The target is the protein component of bacterial ribonuclease P, the enzyme that trims the 5′ ends of precursor tRNAs. The binder, a nanobody, sits against a mostly helical surface beside the target's N-terminal loop.

Target sequence: MSPLSWPRSRRLLASSRFTACYEQGRKFYTRHFVLFVLSRVDAGEGLRLGLTVSRKVGRAVRRNRIRRVLREFFRLHQEDIDRPFDIVVVPKRNLDPKTVDLALVEQEFPPVLSRVLREAPAAAHHERP

Starting nanobody: ELQLVESGGGLVQAGGSLTVSCAASGFTFSLSRMHWSRQAPGKERELVATINIFLVIKYADTVKGRFTISRDNAKNTLYLQMNSLKPEDTAMYYCAREEPGRPDILYWGQGTQVTVSG

Modelled complex:
Amino acid sequence: MSPLSWPRSRRLLASSRFTACYEQGRKFYTRHFVLFVLSRVDAGEGLRLGLTVSRKVGRAVRRNRIRRVLREFFRLHQEDIDRPFDIVVVPKRNLDPKTVDLALVEQEFPPVLSRVLREAPAAAHHERP
Amino acid sequence: ELQLVESGGGLVQAGGSLTVSCAASGFTFSLSRMHWSRQAPGKERELVATINIFLVIKYADTVKGRFTISRDNAKNTLYLQMNSLKPEDTAMYYCAREEPGRPDILYWGQGTQVTVSG
Repeated sequence: MSPLSWPRSRRLLASSRFTACYEQGRKFYTRHFVLFVLSRVDAGEGLRLGLTVSRKVGRAVRRNRIRRVLREFFRLHQEDIDRPFDIVVVPKRNLDPKTVDLALVEQEFPPVLSRVLREAPAAAHHERP
Repeated sequence: ELQLVESGGGLVQAGGSLTVSCAASGFTFSLSRMHWSRQAPGKERELVATINIFLVIKYADTVKGRFTISRDNAKNTLYLQMNSLKPEDTAMYYCAREEPGRPDILYWGQGTQVTVSG
């Protein structure tokens, strides 16, 4: 797979998978975003990304820009995050949608993703019943 | 412009230790995947260790357990600590930067020579 591509297999599409991330995943926070991270047991392809950018964030043009910027960040760094994670990213209420660009995401996400990768949800977050 | 300057090489006895470093400038160091490679005389260059922007590390099997890669993003410096050195580790050691999102584009330093005797 080309490191510059973002295939359909990288996209979290089913609502049930979003629900699983919210209900079973672990929360991580940046200054302006929440990340819900859930390890997959199937060990299939690496990262899958879902984006929940509600109408409360702003107008559709702004919401689409936020989605594009977030996808671009994960596309550029997907080989460095390539773990079997489902990740849902949600803007916090304090985000000014006009300020979102790649530089903002590149400032906020690497420290949190380093923590996600170091702490691996399989270690302490998912115990079998 | 973009510069990668390795230093700290030298002559060391087998079983000894040595740390080489790479001073980086002209790019956003913290957003680049970095690696060390080495080339022995008459051999092809081989990957030794990588460290990405999230601090995930990989080592070649031949150095695992003996070498430690690290980065200091505040000082724009990459390190390779080499312990339990063997004559087979004798090589020119190169720092390299991968273009973000373009791992096929590599930028190399000039190298620093490590020679392990005995």

The site comprises target F73, L76, H77, E79, D80, E106, P110, L113, S114 and L117 in helices, with M1 to L4 and I81 in loops. Numbering is sequential along each chain, not by an antibody scheme.

Structures and outcomes here are computed rather than measured, so treat every effect on binding as an educated guess. Mutations are always in the nanobody, and each mutant is built from, and compared with, the best design so far: the incumbent.

Problem: L31 in CDR1 rests against target E106, while G101 in CDR3 grazes target P3, L4 and L76. True or false: the L31N/G101L mutant would outperform the incumbent.

Solution: False, it is predicted to underperform badly. No reliable binding arrangement emerges, so contacts cannot show which mutation is responsible.

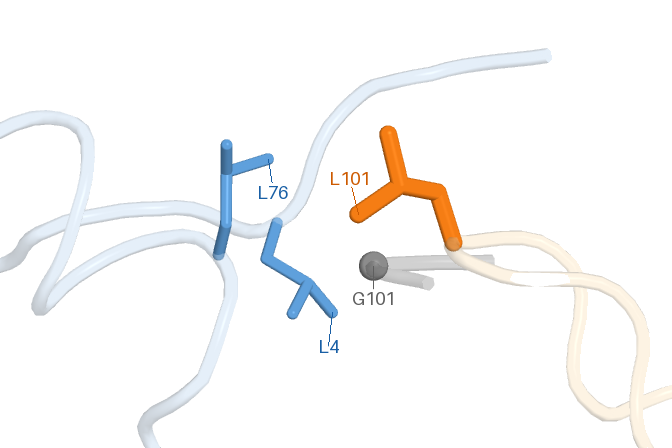
G101L beside target L4 and L76, with the old side chain gray, the new one orange and target residues blue. Dashes in these pictures mark polar contacts in a single prediction; a bond that most other predictions lack is treated as absent in the text.

Problem: D104 in CDR3 has no lasting contact with the target. Give a verdict on D104G: tighter, looser or the same binding?

Solution: Tighter, by prediction, and D104G is carried forward. Glycine makes no lasting contact either, so the gain may be indirect, through a freer backbone or less negative charge facing an acidic site.

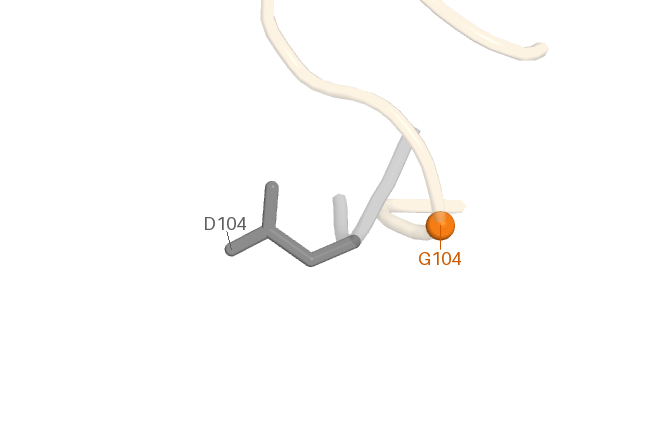
D104G, with no target residue near enough to draw.

Problem: G101 only brushes target P3, L4 and L76. Is it true that the G101W mutant and the incumbent bind about equally?

Solution: No, the mutant is expected to bind worse. Tryptophan does lean on target L76, but that contact probably fails to repay the loss of glycine's compactness and flexibility.

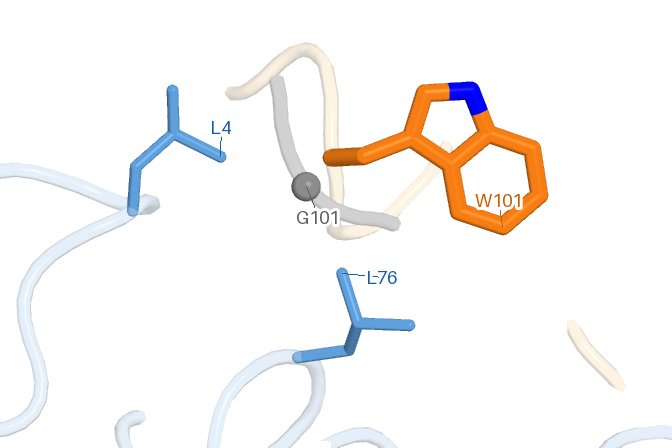
G101W with target L4 and L76.

Problem: I53 in CDR2 lies against target H77, and G101 skims target P3, L4 and L76. Rank I53L/G101F against the incumbent: which binds more strongly?

Solution: The incumbent, as modelled. L53 reaches target D80 as well as H77, and F101 meets target L76. A ring at 101 may again be unwelcome, though the two mutations' effects cannot be separated.

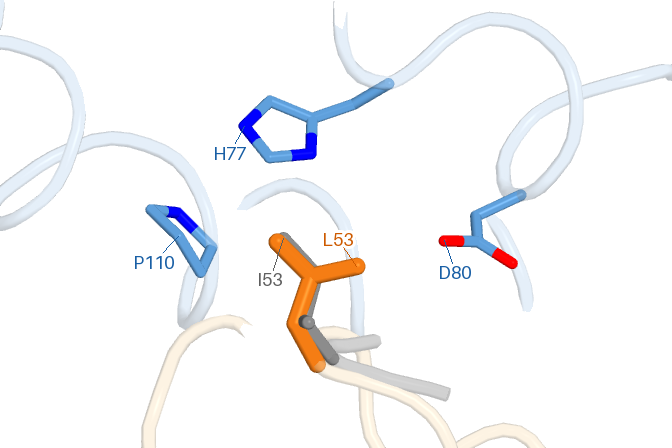
I53L with target H77, D80 and P110.

Problem: F54 in CDR2 nestles among target F73, H77, D80, I81, P110, L113, S114 and L117, its backbone hydrogen-bonded to S114. True or false: F54A would beat the incumbent.

Solution: False, predicted binding falls sharply. Alanine keeps the backbone bond but touches only target L113 and S114, presumably leaving a largely hydrophobic pocket unfilled.

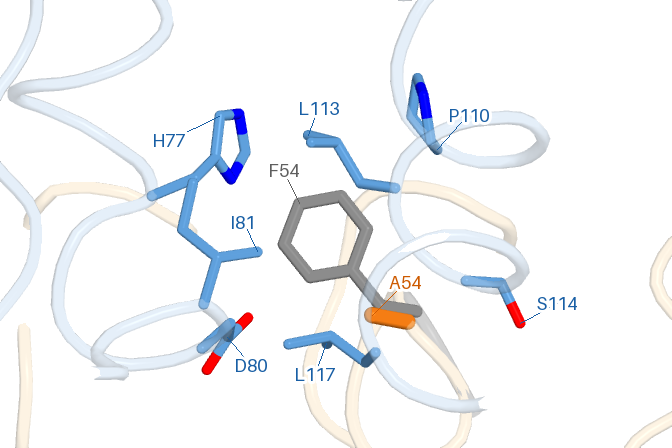
F54A amid target H77, D80, I81, P110, L113, S114 and L117.

Problem: F54 fills that pocket, whose lining includes the acidic target D80. What is the verdict on F54R: tighter, looser or unchanged?

Solution: Far looser in the prediction, with no dependable placement of the nanobody. Burying a charge among nonpolar side chains probably costs more than pairing with target D80 could return.

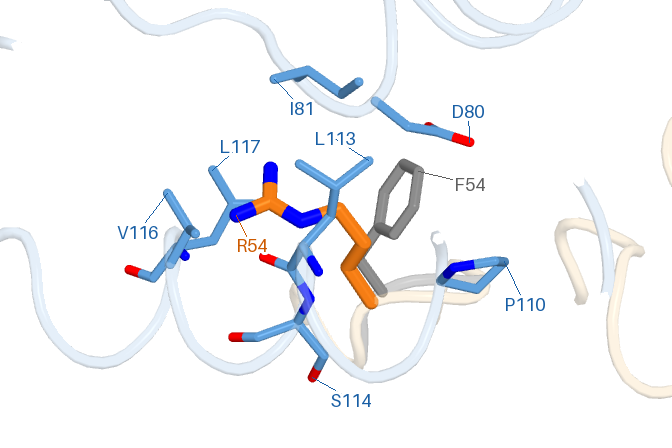
F54R laid onto the earlier design's pose, near target D80, I81, L113 and L117.

Problem: F54 occupies the pocket, and P103 in CDR3 rests on target L4 and E79. The claim is that F54H/P103S binds about as well as the incumbent. True or false?

Solution: False, it is computed to bind much worse, and its position is uncertain. Histidine may be too polar for the pocket, and serine may slacken the loop; either could contribute.

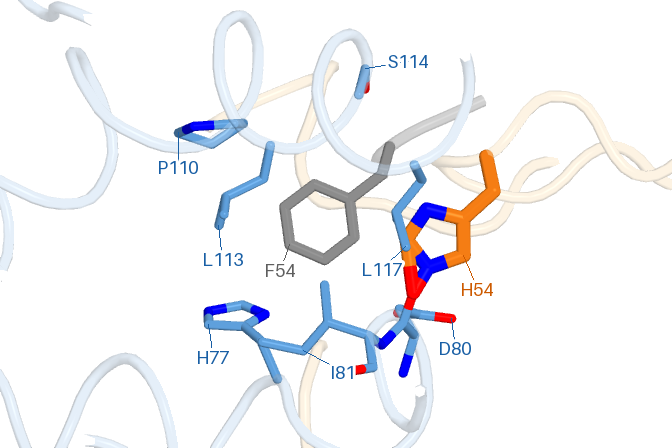
F54H among target H77, D80, I81, L113 and L117.

Problem: V56 in CDR2 sits against target L117. Which binds more strongly, V56Y or the incumbent?

Solution: The incumbent, by a wide predicted margin. Tyrosine finds no stable contact, suggesting that its long ring cannot settle where compact valine fits.

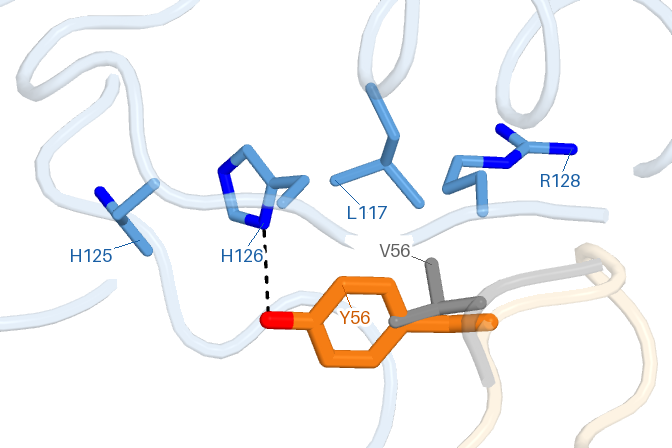
V56Y with target L117, H125, H126 and R128.

Problem: R33 in CDR1 forms a salt bridge with target D80, and F54 fills the pocket. Would R33K/F54L outperform the incumbent?

Solution: No, it is expected to underperform. K33 scarcely reaches target D80, while L54 stays in the pocket but misses target F73 and H77. V56 also leaves target L117, although G101 gains a backbone hydrogen bond with target L76. Poorer packing and the lost salt bridge may both matter.

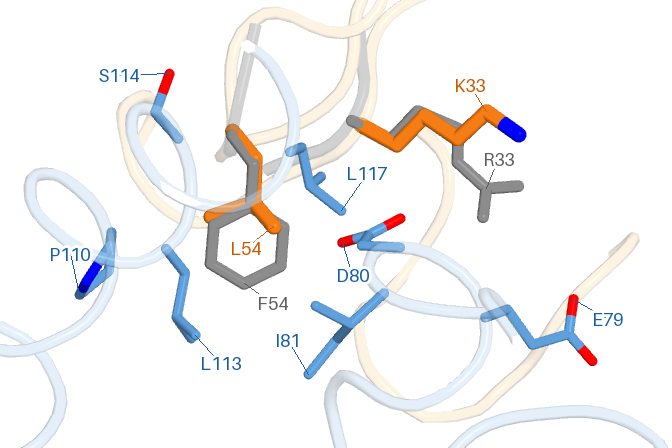
F54L and R33K near target E79, D80, I81, L113 and L117.

Problem: L31 contacts target E106, and P103 contacts target L4 and E79. Is L31I/P103L tighter, looser or the same?

Solution: Looser, as computed. I31 still meets target E106, but L103 loses target L4 and only grazes E79. That hints at proline's shape being useful, without clearing L31I.

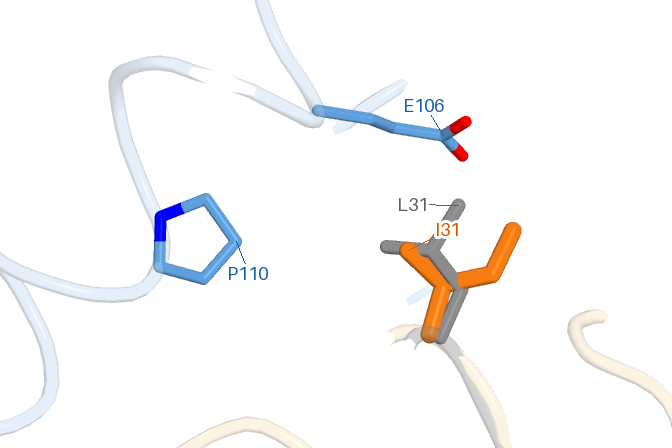
L31I with target E106 and P110.

Problem: R33 pairs with target D80, while L55 in CDR2 lightly touches target S114. True or false: R33L/L55V and the incumbent bind about equally.

Solution: False, the mutant's predicted binding is far worse, with no trustworthy pose. Leucine cannot form a salt bridge, a plausible cause, though L55V may share the blame.

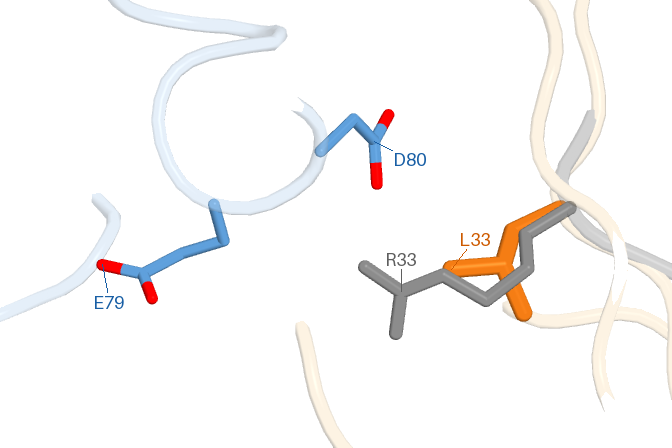
R33L with target E79 and D80.

Problem: N52 in CDR2 lies against target D80 and hydrogen-bonds to its backbone, while G101 brushes target P3, L4 and L76. How does N52F/G101R rank against the incumbent?

Solution: The incumbent is predicted to bind much more strongly. F52 touches target D80 without the hydrogen bond, R101 meets target L76, and F54 loses its packing against target S114. R33 adds a salt bridge to target E79 and I53 a backbone hydrogen bond to target D80, but these apparently cannot compensate for replacing two small residues with bulky ones.

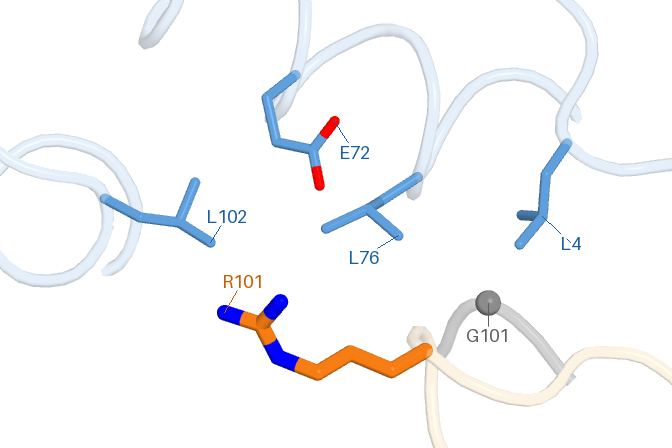
G101R with target L4, E72, L76 and L102.

Problem: R33 bridges to the carboxylate of target D80. True or false: R33H would outperform the incumbent.

Solution: False, it falls far short in the prediction. Histidine, shorter and mostly uncharged, hardly reaches target D80. With no other mutation involved, this suggests that the salt bridge matters greatly.

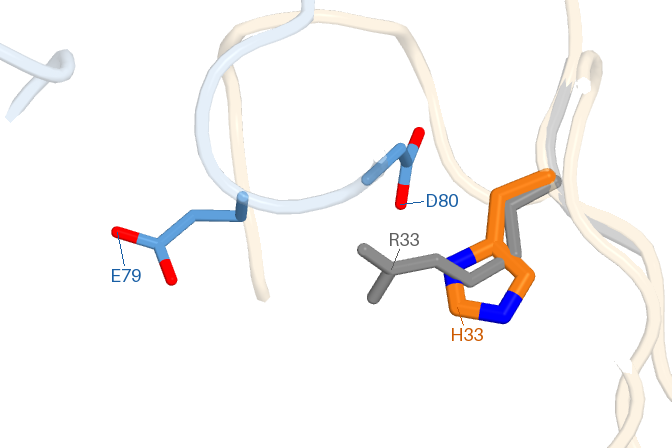
R33H beside target E79 and D80.

Problem: R33 holds target D80, and F54 sits in the pocket. Give a verdict on R33K/F54Y: tighter, looser or the same?

Solution: Much looser by prediction, with no convincing placement. It fares worse than R33K/F54L, which shares the lysine, so the pocket probably has trouble accommodating tyrosine's hydroxyl.

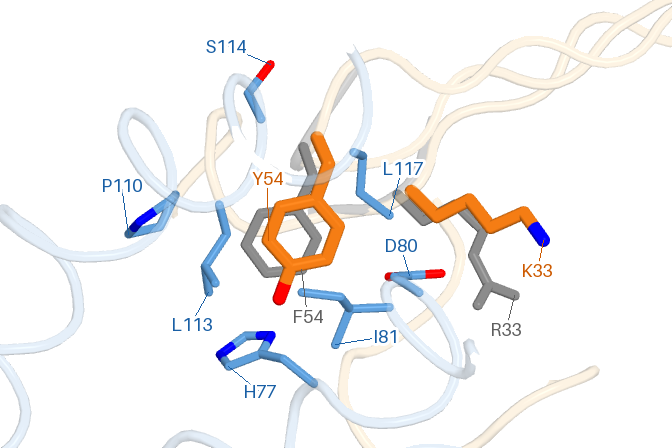
F54Y and R33K near target H77, D80, I81, L113 and L117.

Problem: R33 pairs with target D80, whereas I105 in CDR3 has no consistent target contact. The claim is that R33K/I105N ties with the incumbent. True or false?

Solution: False, the mutant is predicted to bind better, and both mutations are kept. K33 makes the salt bridge here, so lysine can serve with F54 intact. N105 has no consistent contact at this stage, and the contacts leave the gain unexplained.

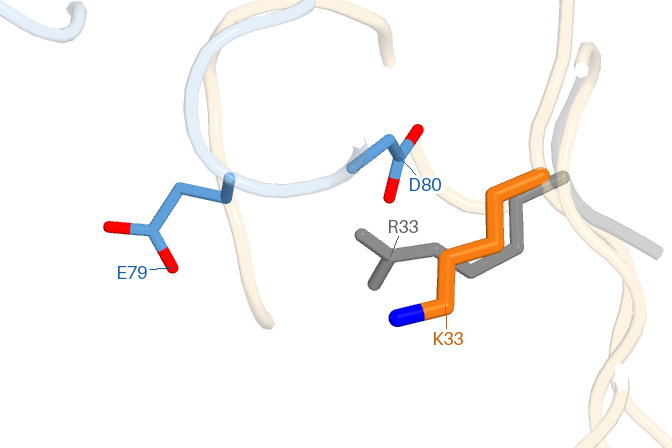
R33K with target E79 and D80.

Problem: N52 hydrogen-bonds to the backbone of target D80, and L55 grazes target S114. Which binds more strongly, N52H/L55T or the incumbent?

Solution: The incumbent, by a large computed margin. The mutant has no reliable pose. Histidine may fail to reproduce asparagine's bonding geometry, but threonine's contribution is unknown.

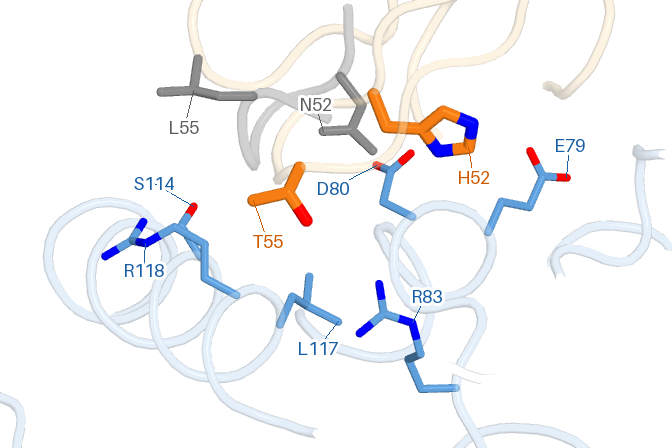
N52H and L55T near target E79, D80, S114 and L117.

Problem: I53 rests on target H77, and the backbone of G101 now hydrogen-bonds to the backbones of target L4 and L76. Would I53T/G101D beat the incumbent?

Solution: No, it is expected to do far worse, and its placement is unresolved. Aspartate could crowd the close backbone approach, while threonine offers target H77 less nonpolar surface.

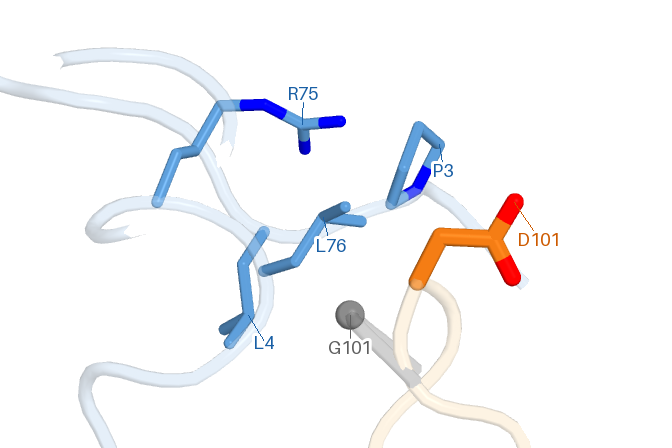
G101D laid onto the earlier design's pose, with target P3, L4, R75 and L76.

Problem: S32 in CDR1 makes no sustained target contact, and R102 in CDR3 lies against target P3. Is S32N/R102Y tighter, looser or the same?

Solution: Tighter, as modelled, making it the new incumbent. Y102 covers target S2 as well as P3, and P100 gains contact with target H77. An aromatic ring against proline is a plausible benefit, though N32, despite lacking sustained contact, may help indirectly.

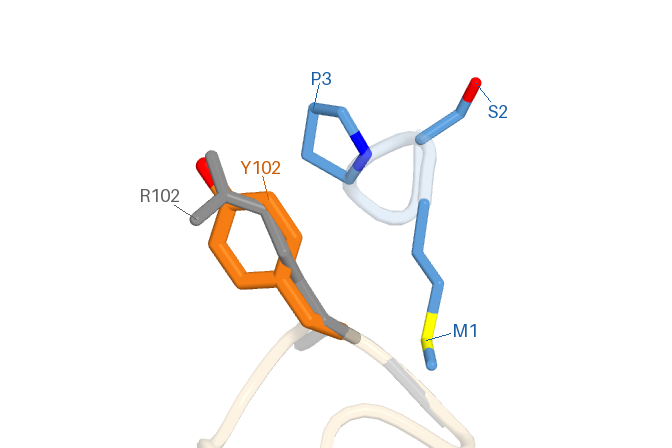
R102Y with target M1, S2 and P3.

The best design overall carries S32N, R33K, R102Y, D104G and I105N. It is predicted to bind far better than the start, through a confidently modelled interface.

Final nanobody: ELQLVESGGGLVQAGGSLTVSCAASGFTFSLNKMHWSRQAPGKERELVATINIFLVIKYADTVKGRFTISRDNAKNTLYLQMNSLKPEDTAMYYCAREEPGYPGNLYWGQGTQVTVSG

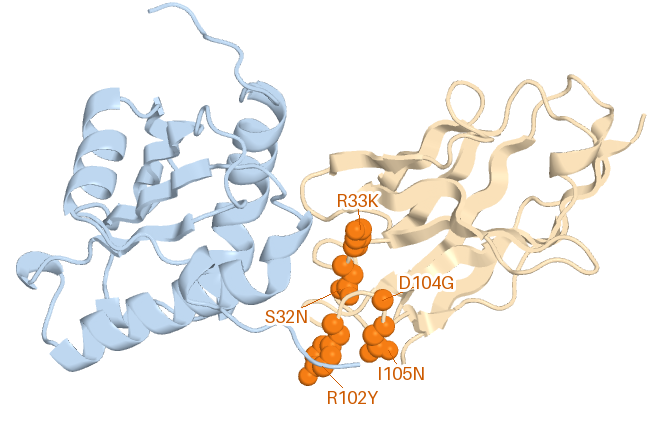
The final complex, with the target pale blue, the nanobody pale orange and side chains that differ from the start as orange spheres.

The predictions favor a binder anchored by phenylalanine at 54 in the pocket between the target's helices. Around it, they favor modest aliphatic side chains: I53 against target H77, V56 against target L117 and L31 against target E106. Target D80 is best served by a long, positively charged residue at 33, lysine or arginine, together with N52 bonding to its backbone.

In CDR3, the favored arrangement has G101 backbone to backbone with target L4 and L76, P100 and P103 packing nearby, and Y102 and N105 against the target's N-terminus, with glycine preferred over aspartate at 104. Several of these preferences rest on paired mutations or contacts alone and are less certain. The predictions argue most clearly against a small or polar residue at 54, a bulky ring at 56 or 101, and losing the positive charge at 33.